The target is a 2'-5' RNA ligase from Gordonia. The site considered here consists of several strands and their neighboring loops, with a mix of hydrophobic and charged side chains.

Target sequence: MPNDRIVIVAASIELLLDDTADAAIRDRWRSLAALGVDPAIGRPHCTLIAGARISGADSHLATIAQRLPIPVLIGPPVALPAGPGLFTLAASVVPSSELLSVHATVHRLCGDAVDGLVDHVTPGSWTPHITLARRLTADRVGSALTLDWSPIPAHANAIRRWDGDTSSETVVAGRAC

The starting design is a 63-residue minibinder: SSEEMAEKLKKLRGLSEKEAWKRFKEVFKQMGLSQYFDEEEIYSYFREWVANGRRSLVIPPPQ

Co-folded model of the target and the binder:
Amino acid sequence: MPNDRIVIVAASIELLLDDTADAAIRDRWRSLAALGVDPAIGRPHCTLIAGARISGADSHLATIAQRLPIPVLIGPPVALPAGPGLFTLAASVVPSSELLSVHATVHRLCGDAVDGLVDHVTPGSWTPHITLARRLTADRVGSALTLDWSPIPAHANAIRRWDGDTSSETVVAGRAC
Amino acid sequence: SSEEMAEKLKKLRGLSEKEAWKRFKEVFKQMGLSQYFDEEEIYSYFREWVANGRRSLVIPPPQ
Repeated sequence: MPNDRIVIVAASIELLLDDTADAAIRDRWRSLAALGVDPAIGRPHCTLIAGARISGADSHLATIAQRLPIPVLIGPPVALPAGPGLFTLAASVVPSSELLSVHATVHRLCGDAVDGLVDHVTPGSWTPHITLARRLTADRVGSALTLDWSPIPAHANAIRRWDGDTSSETVVAGRAC
Repeated sequence: SSEEMAEKLKKLRGLSEKEAWKRFKEVFKQMGLSQYFDEEEIYSYFREWVANGRRSLVIPPPQ
């Protein structure tokens, strides 16, 4: 194995939100756009594991989905480093014991299926979050903090495997209430 | 693939920063990543790679 750590992140397993919380995050994306900040696109999600490639994990998604739904609290903003002078702006997700347990289960079941595993998504090193905008300067982050960041009580109710190489997804819903 | 990009970037370690930047952009193009990132974004990844000793880089998925 080379000593270099070059990772093109193209695959992930993610928690998806209930419809109300999903809409609330999309409202935050729109509020950011109104401030001139290019928001994230696609579908609101909380990444559990990510890497260059995920192979053979789909057999585990149904097992993981049996843990869902779980309550999650979408909390205060967080700015994650994204290169010199740049940040990713996200809504934190409060790391409850149940969220951390689901996260650990995903790593235990799927970790061997992930090539080029991203370091900051592993148990003990994970800051759970939902991305709102990438590559912001500090000044732009400061502008974004003027929005309404009231906590959003929610449920994580589905699990998604995303494949960026094919722009495809596999989604497994959790248990019906 | 990440392995392919790592092999291409390894060849740039001995170059001046100016020449390494020129070649780094070509690597992004060869990997098909230039369609997702503008030159300013590619430059930010170049600076991150240099800051990591020209040995590590994580490129997030396109938005």

Every structure and outcome below comes from computational prediction, not measurement. All mutations are in the binder.

## Candidate 1: L57A

L57A trims a leucine in the binder's strand. Its original contacts are unknown, because the starting design cannot be placed reliably on the target. The predicted effect is that binding gets weaker. The mutant's placement is also uncertain, so no contact explains the loss.

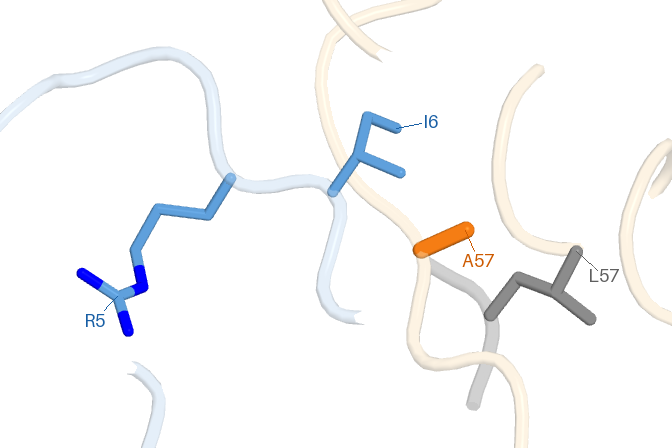
L57A near target Arg5 and Ile6, with the old side chain in gray, the new one in orange and target residues in blue. Here and below, any dashes link polar atoms that lie close in one sampled model; the text follows the consensus of the predictions, so the two can differ.

## Candidate 2: P61A

P61A replaces a proline in the C-terminal loop, which has no established partner. The modeled complex suggests that binding barely changes. The binder still has no settled position, and the mutation is not kept.

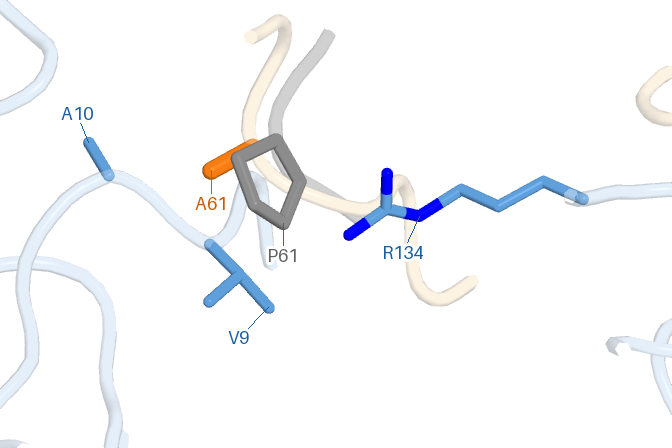
P61A with target Val9, Ala10 and Arg134.

## Candidate 3: K10R

K10R swaps one positive side chain for another in helix 1, where the contacts of Lys10 are unresolved. Following K10R, the binder is predicted to bind about as strongly as before. That seems reasonable for a conservative swap, and Lys10 stays.

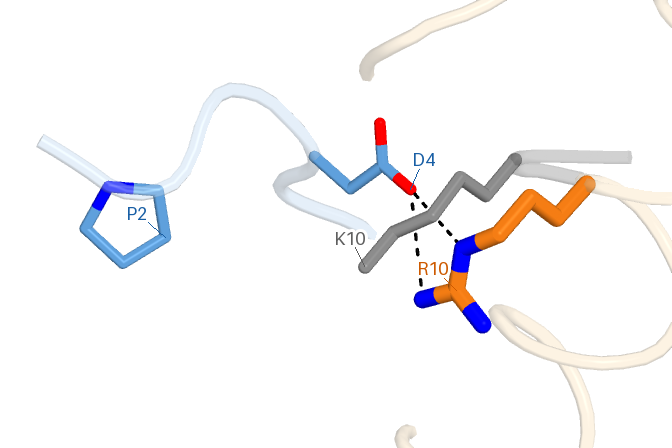
K10R with target Pro2 and Asp4.

## Candidate 4: I59F

I59F puts an aromatic ring in place of a strand isoleucine whose partners are uncertain. The predicted effect is weaker binding. Beta-branched residues favor strands, so losing one may matter, but there is no dependable interface to check this against.

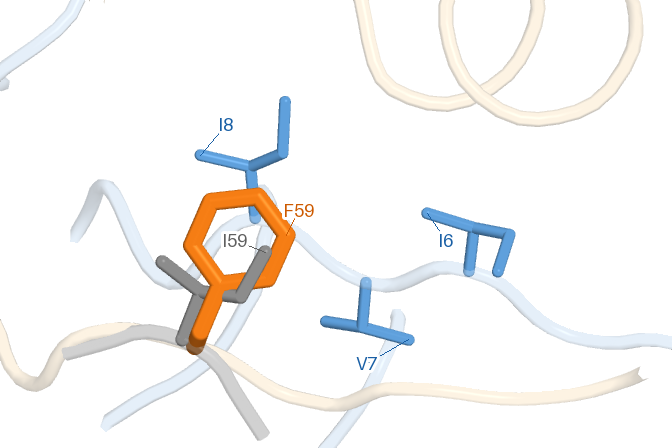
I59F beside target Ile6, Val7 and Ile8.

## Candidate 5: L57F

L57F enlarges Leu57, again without known contacts to go on. The modeled complex suggests that this loosens binding versus the running best. Docking remains ambiguous, though losses with both a smaller and a larger residue hint that leucine's shape matters.

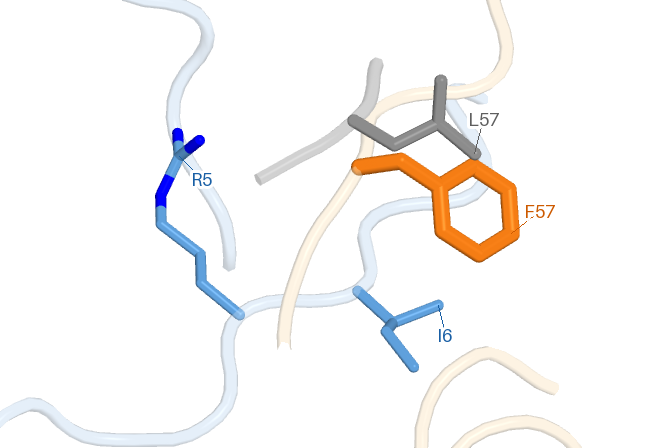
L57F beside target Arg5 and Ile6.

## Candidate 6: S2Q

S2Q puts a longer polar side chain at the start of helix 1, where Ser2 has no assignable partner. Following S2Q, the binder is expected to bind more weakly. The structure is too uncertain to show why.

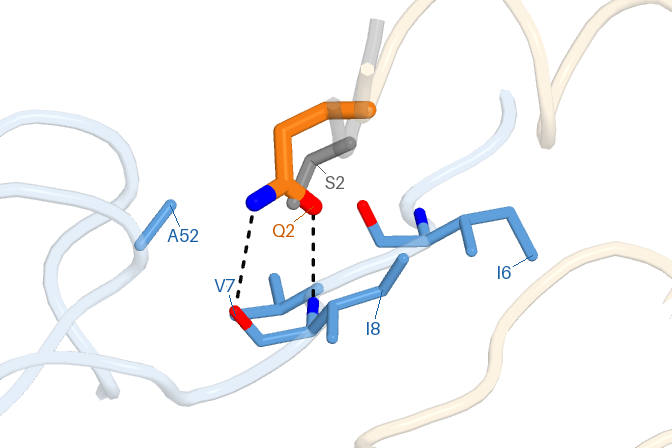
S2Q with target Ile6, Val7, Ile8 and Ala52.

## Candidate 7: S2I

S2I makes the same serine branched and hydrophobic. The expected effect is that binding weakens. No trustworthy contacts emerge, but glutamine and isoleucine both add bulk and remove the hydroxyl, so either feature could be responsible.

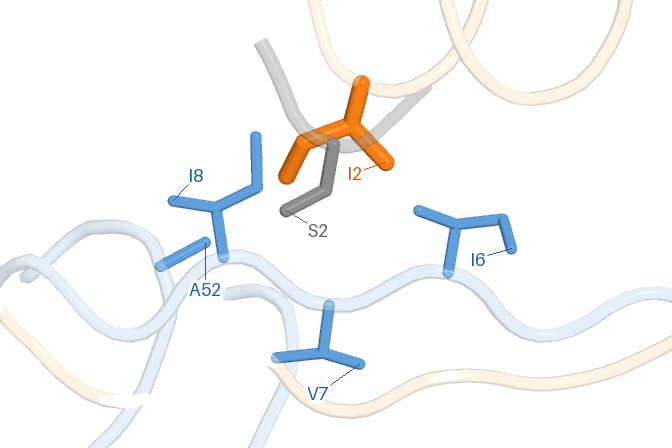
S2I with target Ile6, Val7, Ile8 and Ala52.

## Candidate 8: K10V

K10V removes the charge of Lys10, whose surroundings on the target are undefined. The modeled complex suggests looser binding, with placement still doubtful. Since arginine is tolerated, the position may prefer a positive charge or a better helix former than valine.

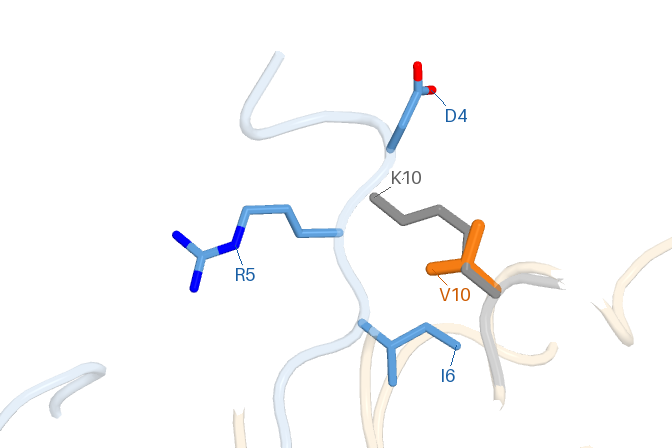
K10V with target Asp4, Arg5 and Ile6, the old binder superimposed on the new pose.

## Candidate 9: L57Y

L57Y gives strand position 57, still without defined partners, a ring bearing a hydroxyl. Following L57Y, predicted binding is weaker. No reliable contact accounts for it, but it fits a preference for leucine. The starting design remains the running best.

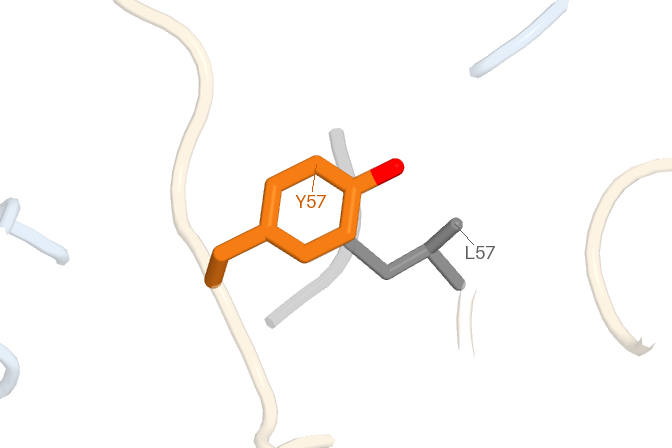
L57Y with the old binder superimposed on the new pose and no target residue near enough to draw.

## Candidate 10: A6Q

A6Q extends a helix 1 alanine of unknown contacts into a polar amide. The computed effect is that binding gets neither stronger nor weaker. Both residues suit helices, which may explain the tolerance, and the mutation is dropped.

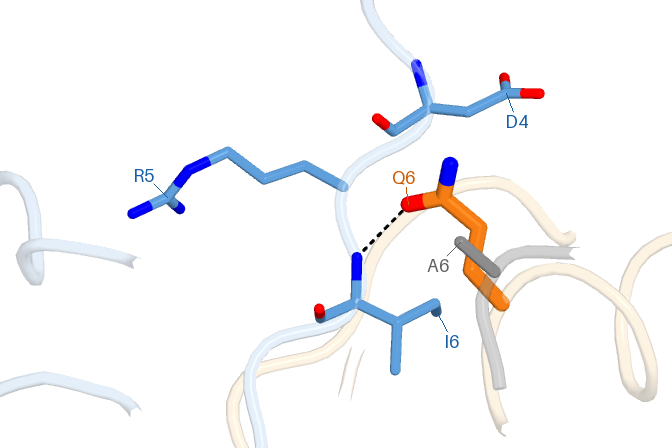
A6Q with target Asp4, Arg5 and Ile6.

## Candidate 11: P60N

P60N replaces the loop proline just after the binder's strand, another residue with no resolved partner. The modeled complex suggests that this tightens binding greatly, and it becomes the running best.

Asn60 makes a backbone hydrogen bond to target Arg134. Proline restricts backbone geometry and lacks an amide hydrogen, so removing it plausibly lets this segment settle against the target. The gain may owe more to losing proline than to adding asparagine.

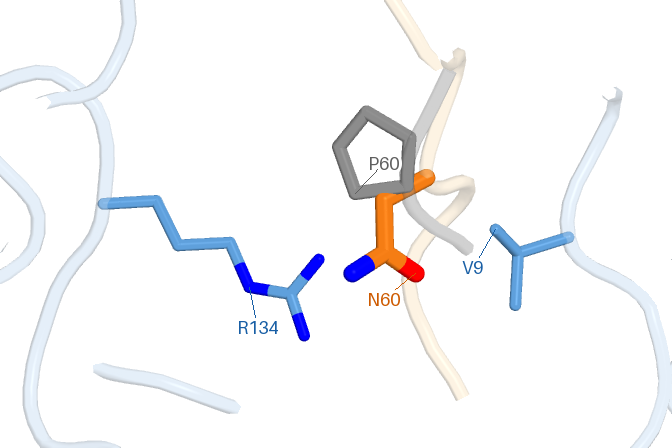
P60N beside target Val9 and Arg134.

## Candidate 12: N60Y

N60Y replaces that asparagine, with its backbone hydrogen bond to target Arg134, by a large aromatic residue. Following N60Y, the binder is predicted to bind more strongly, and Tyr60 is carried forward.

In place of the hydrogen bond, Tyr60 rests against target Val9 and Arg134. A flat ring probably covers the valine and the arginine's long side chain better than a small amide can. Elsewhere, binder Ala51 now meets target Pro84, and binder Glu3 is no longer close to the like-charged target Asp115. Either shift may contribute.

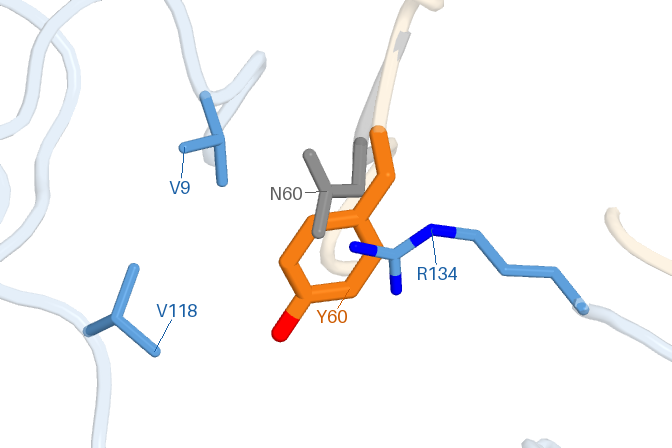
N60Y with target Val9, Val118 and Arg134.

## Candidate 13: M5S

M5S shortens a helix 1 methionine that lies against target Ile6 and Ile8. The expected effect is that binding gets much weaker. Ser5 only grazes the two isoleucines, which suggests that their hydrophobic cover is important. A new hydrogen bond from binder Ser2 to the backbone of target Ile6 does not compensate.

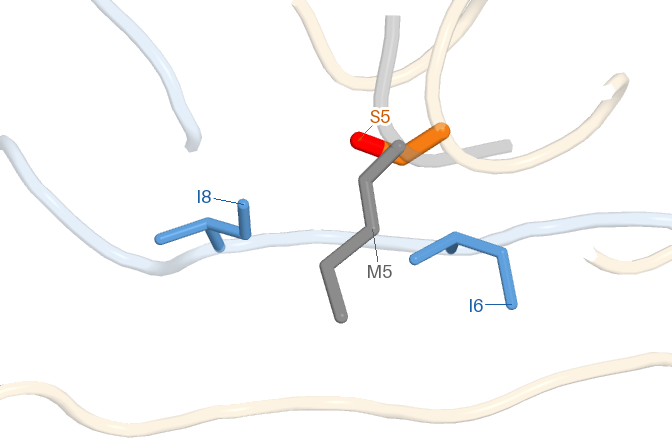
M5S beside target Ile6 and Ile8.

## Candidate 14: E48P

E48P puts proline into helix 3, where Glu48 sits against target Gly83. The modeled complex suggests far looser binding than the running best.

Pro48 contacts target Pro84 instead. Binder Ser56 gains a hydrogen bond to the backbone of target Asn3, while binder Glu3 again approaches target Asp115. Proline probably distorts the helix, and the charge repulsion may add to the cost.

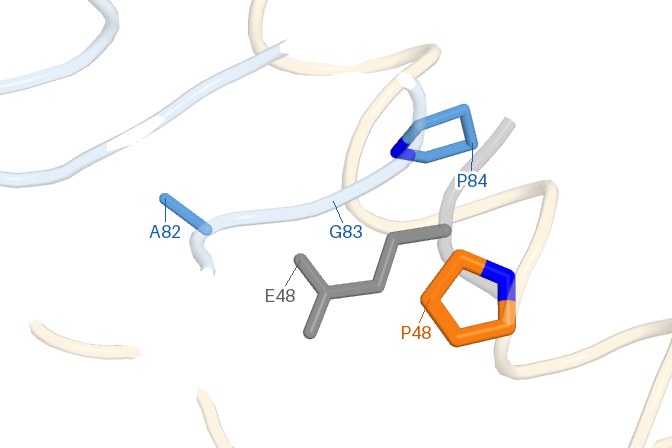
E48P with target Ala82, Gly83 and Pro84.

## Candidate 15: R47Q

R47Q neutralizes a helix 3 arginine that only brushes target Pro84. Following R47Q, computed binding is about as strong as before. Gln47 makes fuller contact with that proline, apparently to little benefit, so Arg47 stays.

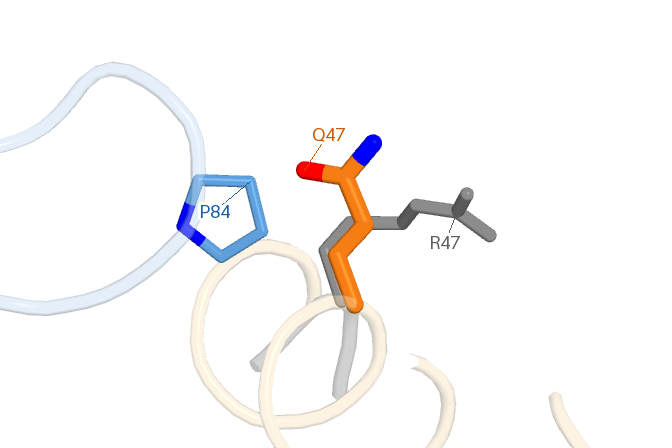
R47Q beside target Pro84.

## Candidate 16: L33F

L33F enlarges a loop leucine that leans on target Ile8. The predicted effect is weaker binding, so Leu33 is retained.

Phe33 still contacts target Ile8, and binder Ser44 gains a hydrogen bond to target Arg135, but binder Glu3 comes close to target Asp115. The ring may nudge the binder into a less favorable position, though the local contacts alone do not explain the loss.

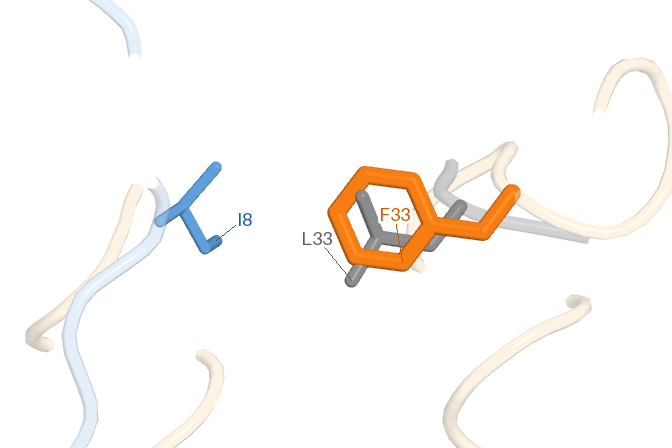
L33F beside target Ile8.

## Candidate 17: A6Y

A6Y places a large aromatic residue in helix 1, where Ala6 now touches target Ile6. The modeled complex suggests that this tightens binding, and the mutation is kept.

Tyr6 spreads across target Asp4, Arg5 and Ile6 and hydrogen bonds to Asp4. Tyrosine probably suits this mixed patch because its ring buries surface while its hydroxyl offers a polar partner. Binder Ser56 also shifts from target Arg5 to Asn3, and binder Ser44 bonds to target Arg135. That bond appears with L33F too, so it does not guarantee a gain. The neutral A6Q result comes from a design that still has Pro60, making it an imperfect comparison.

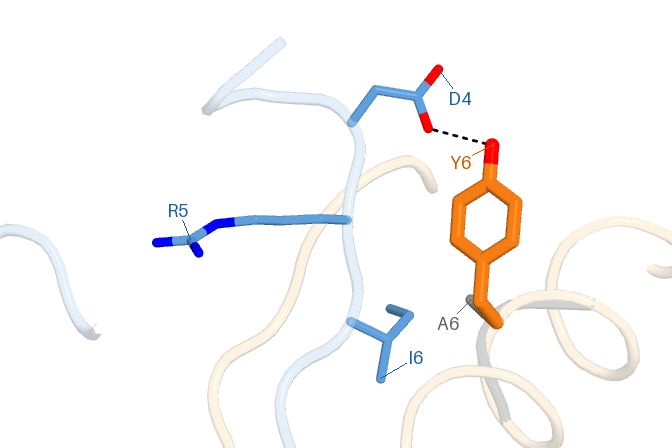
A6Y with target Asp4, Arg5 and Ile6.

## What this target wants

The overall best is candidate 17, which carries A6Y/P60Y relative to the start. It is predicted to bind far more strongly, with a confidently modeled interface.

Final sequence: SSEEMYEKLKKLRGLSEKEAWKRFKEVFKQMGLSQYFDEEEIYSYFREWVANGRRSLVIYPPQ

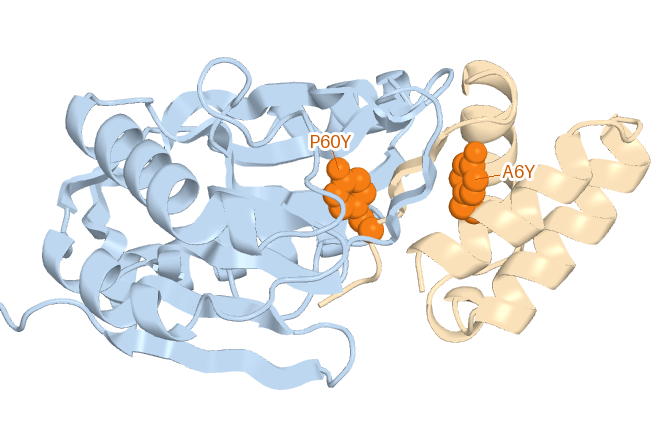
The whole final complex, with the target in pale blue, the binder in pale orange and the A6Y/P60Y side chains as orange spheres.

The predictions favor a binder that pairs with the target's N-terminal strand. Binder Arg55, Leu57 and Ile59 form a ladder of backbone hydrogen bonds to target Arg5, Val7 and Val9. Hydrophobic side chains then cover that strand: binder Met5, Tyr6 and Leu9 on target Ile6, binder Val58 on target Val7, and binder Met5, Leu33, Ile59 and Pro61 on target Ile8. Tyrosine is favored at binder positions 6 and 60, where hydrophobic target surface meets charged residues.

Polar contacts surround this core, though most are not tested by mutation. Binder Arg13 and Arg55 form salt bridges with target Asp4, as binder Glu3 does with target Arg53. Binder Ser2 hydrogen bonds to the backbone of target Ile8, and binder Gln63 to target Ser12, Glu14 and Arg160. Helix 3 lies against target Gly83, Pro84 and Arg135.

In the binder, the predictions argue most strongly against proline at 48 or 60 and against shrinking Met5 to serine. They also prefer leucine to phenylalanine at 33. With less structural support, they favor a small serine at 2, lysine or arginine at 10, and the aliphatic Leu57 and Ile59 over aromatic replacements.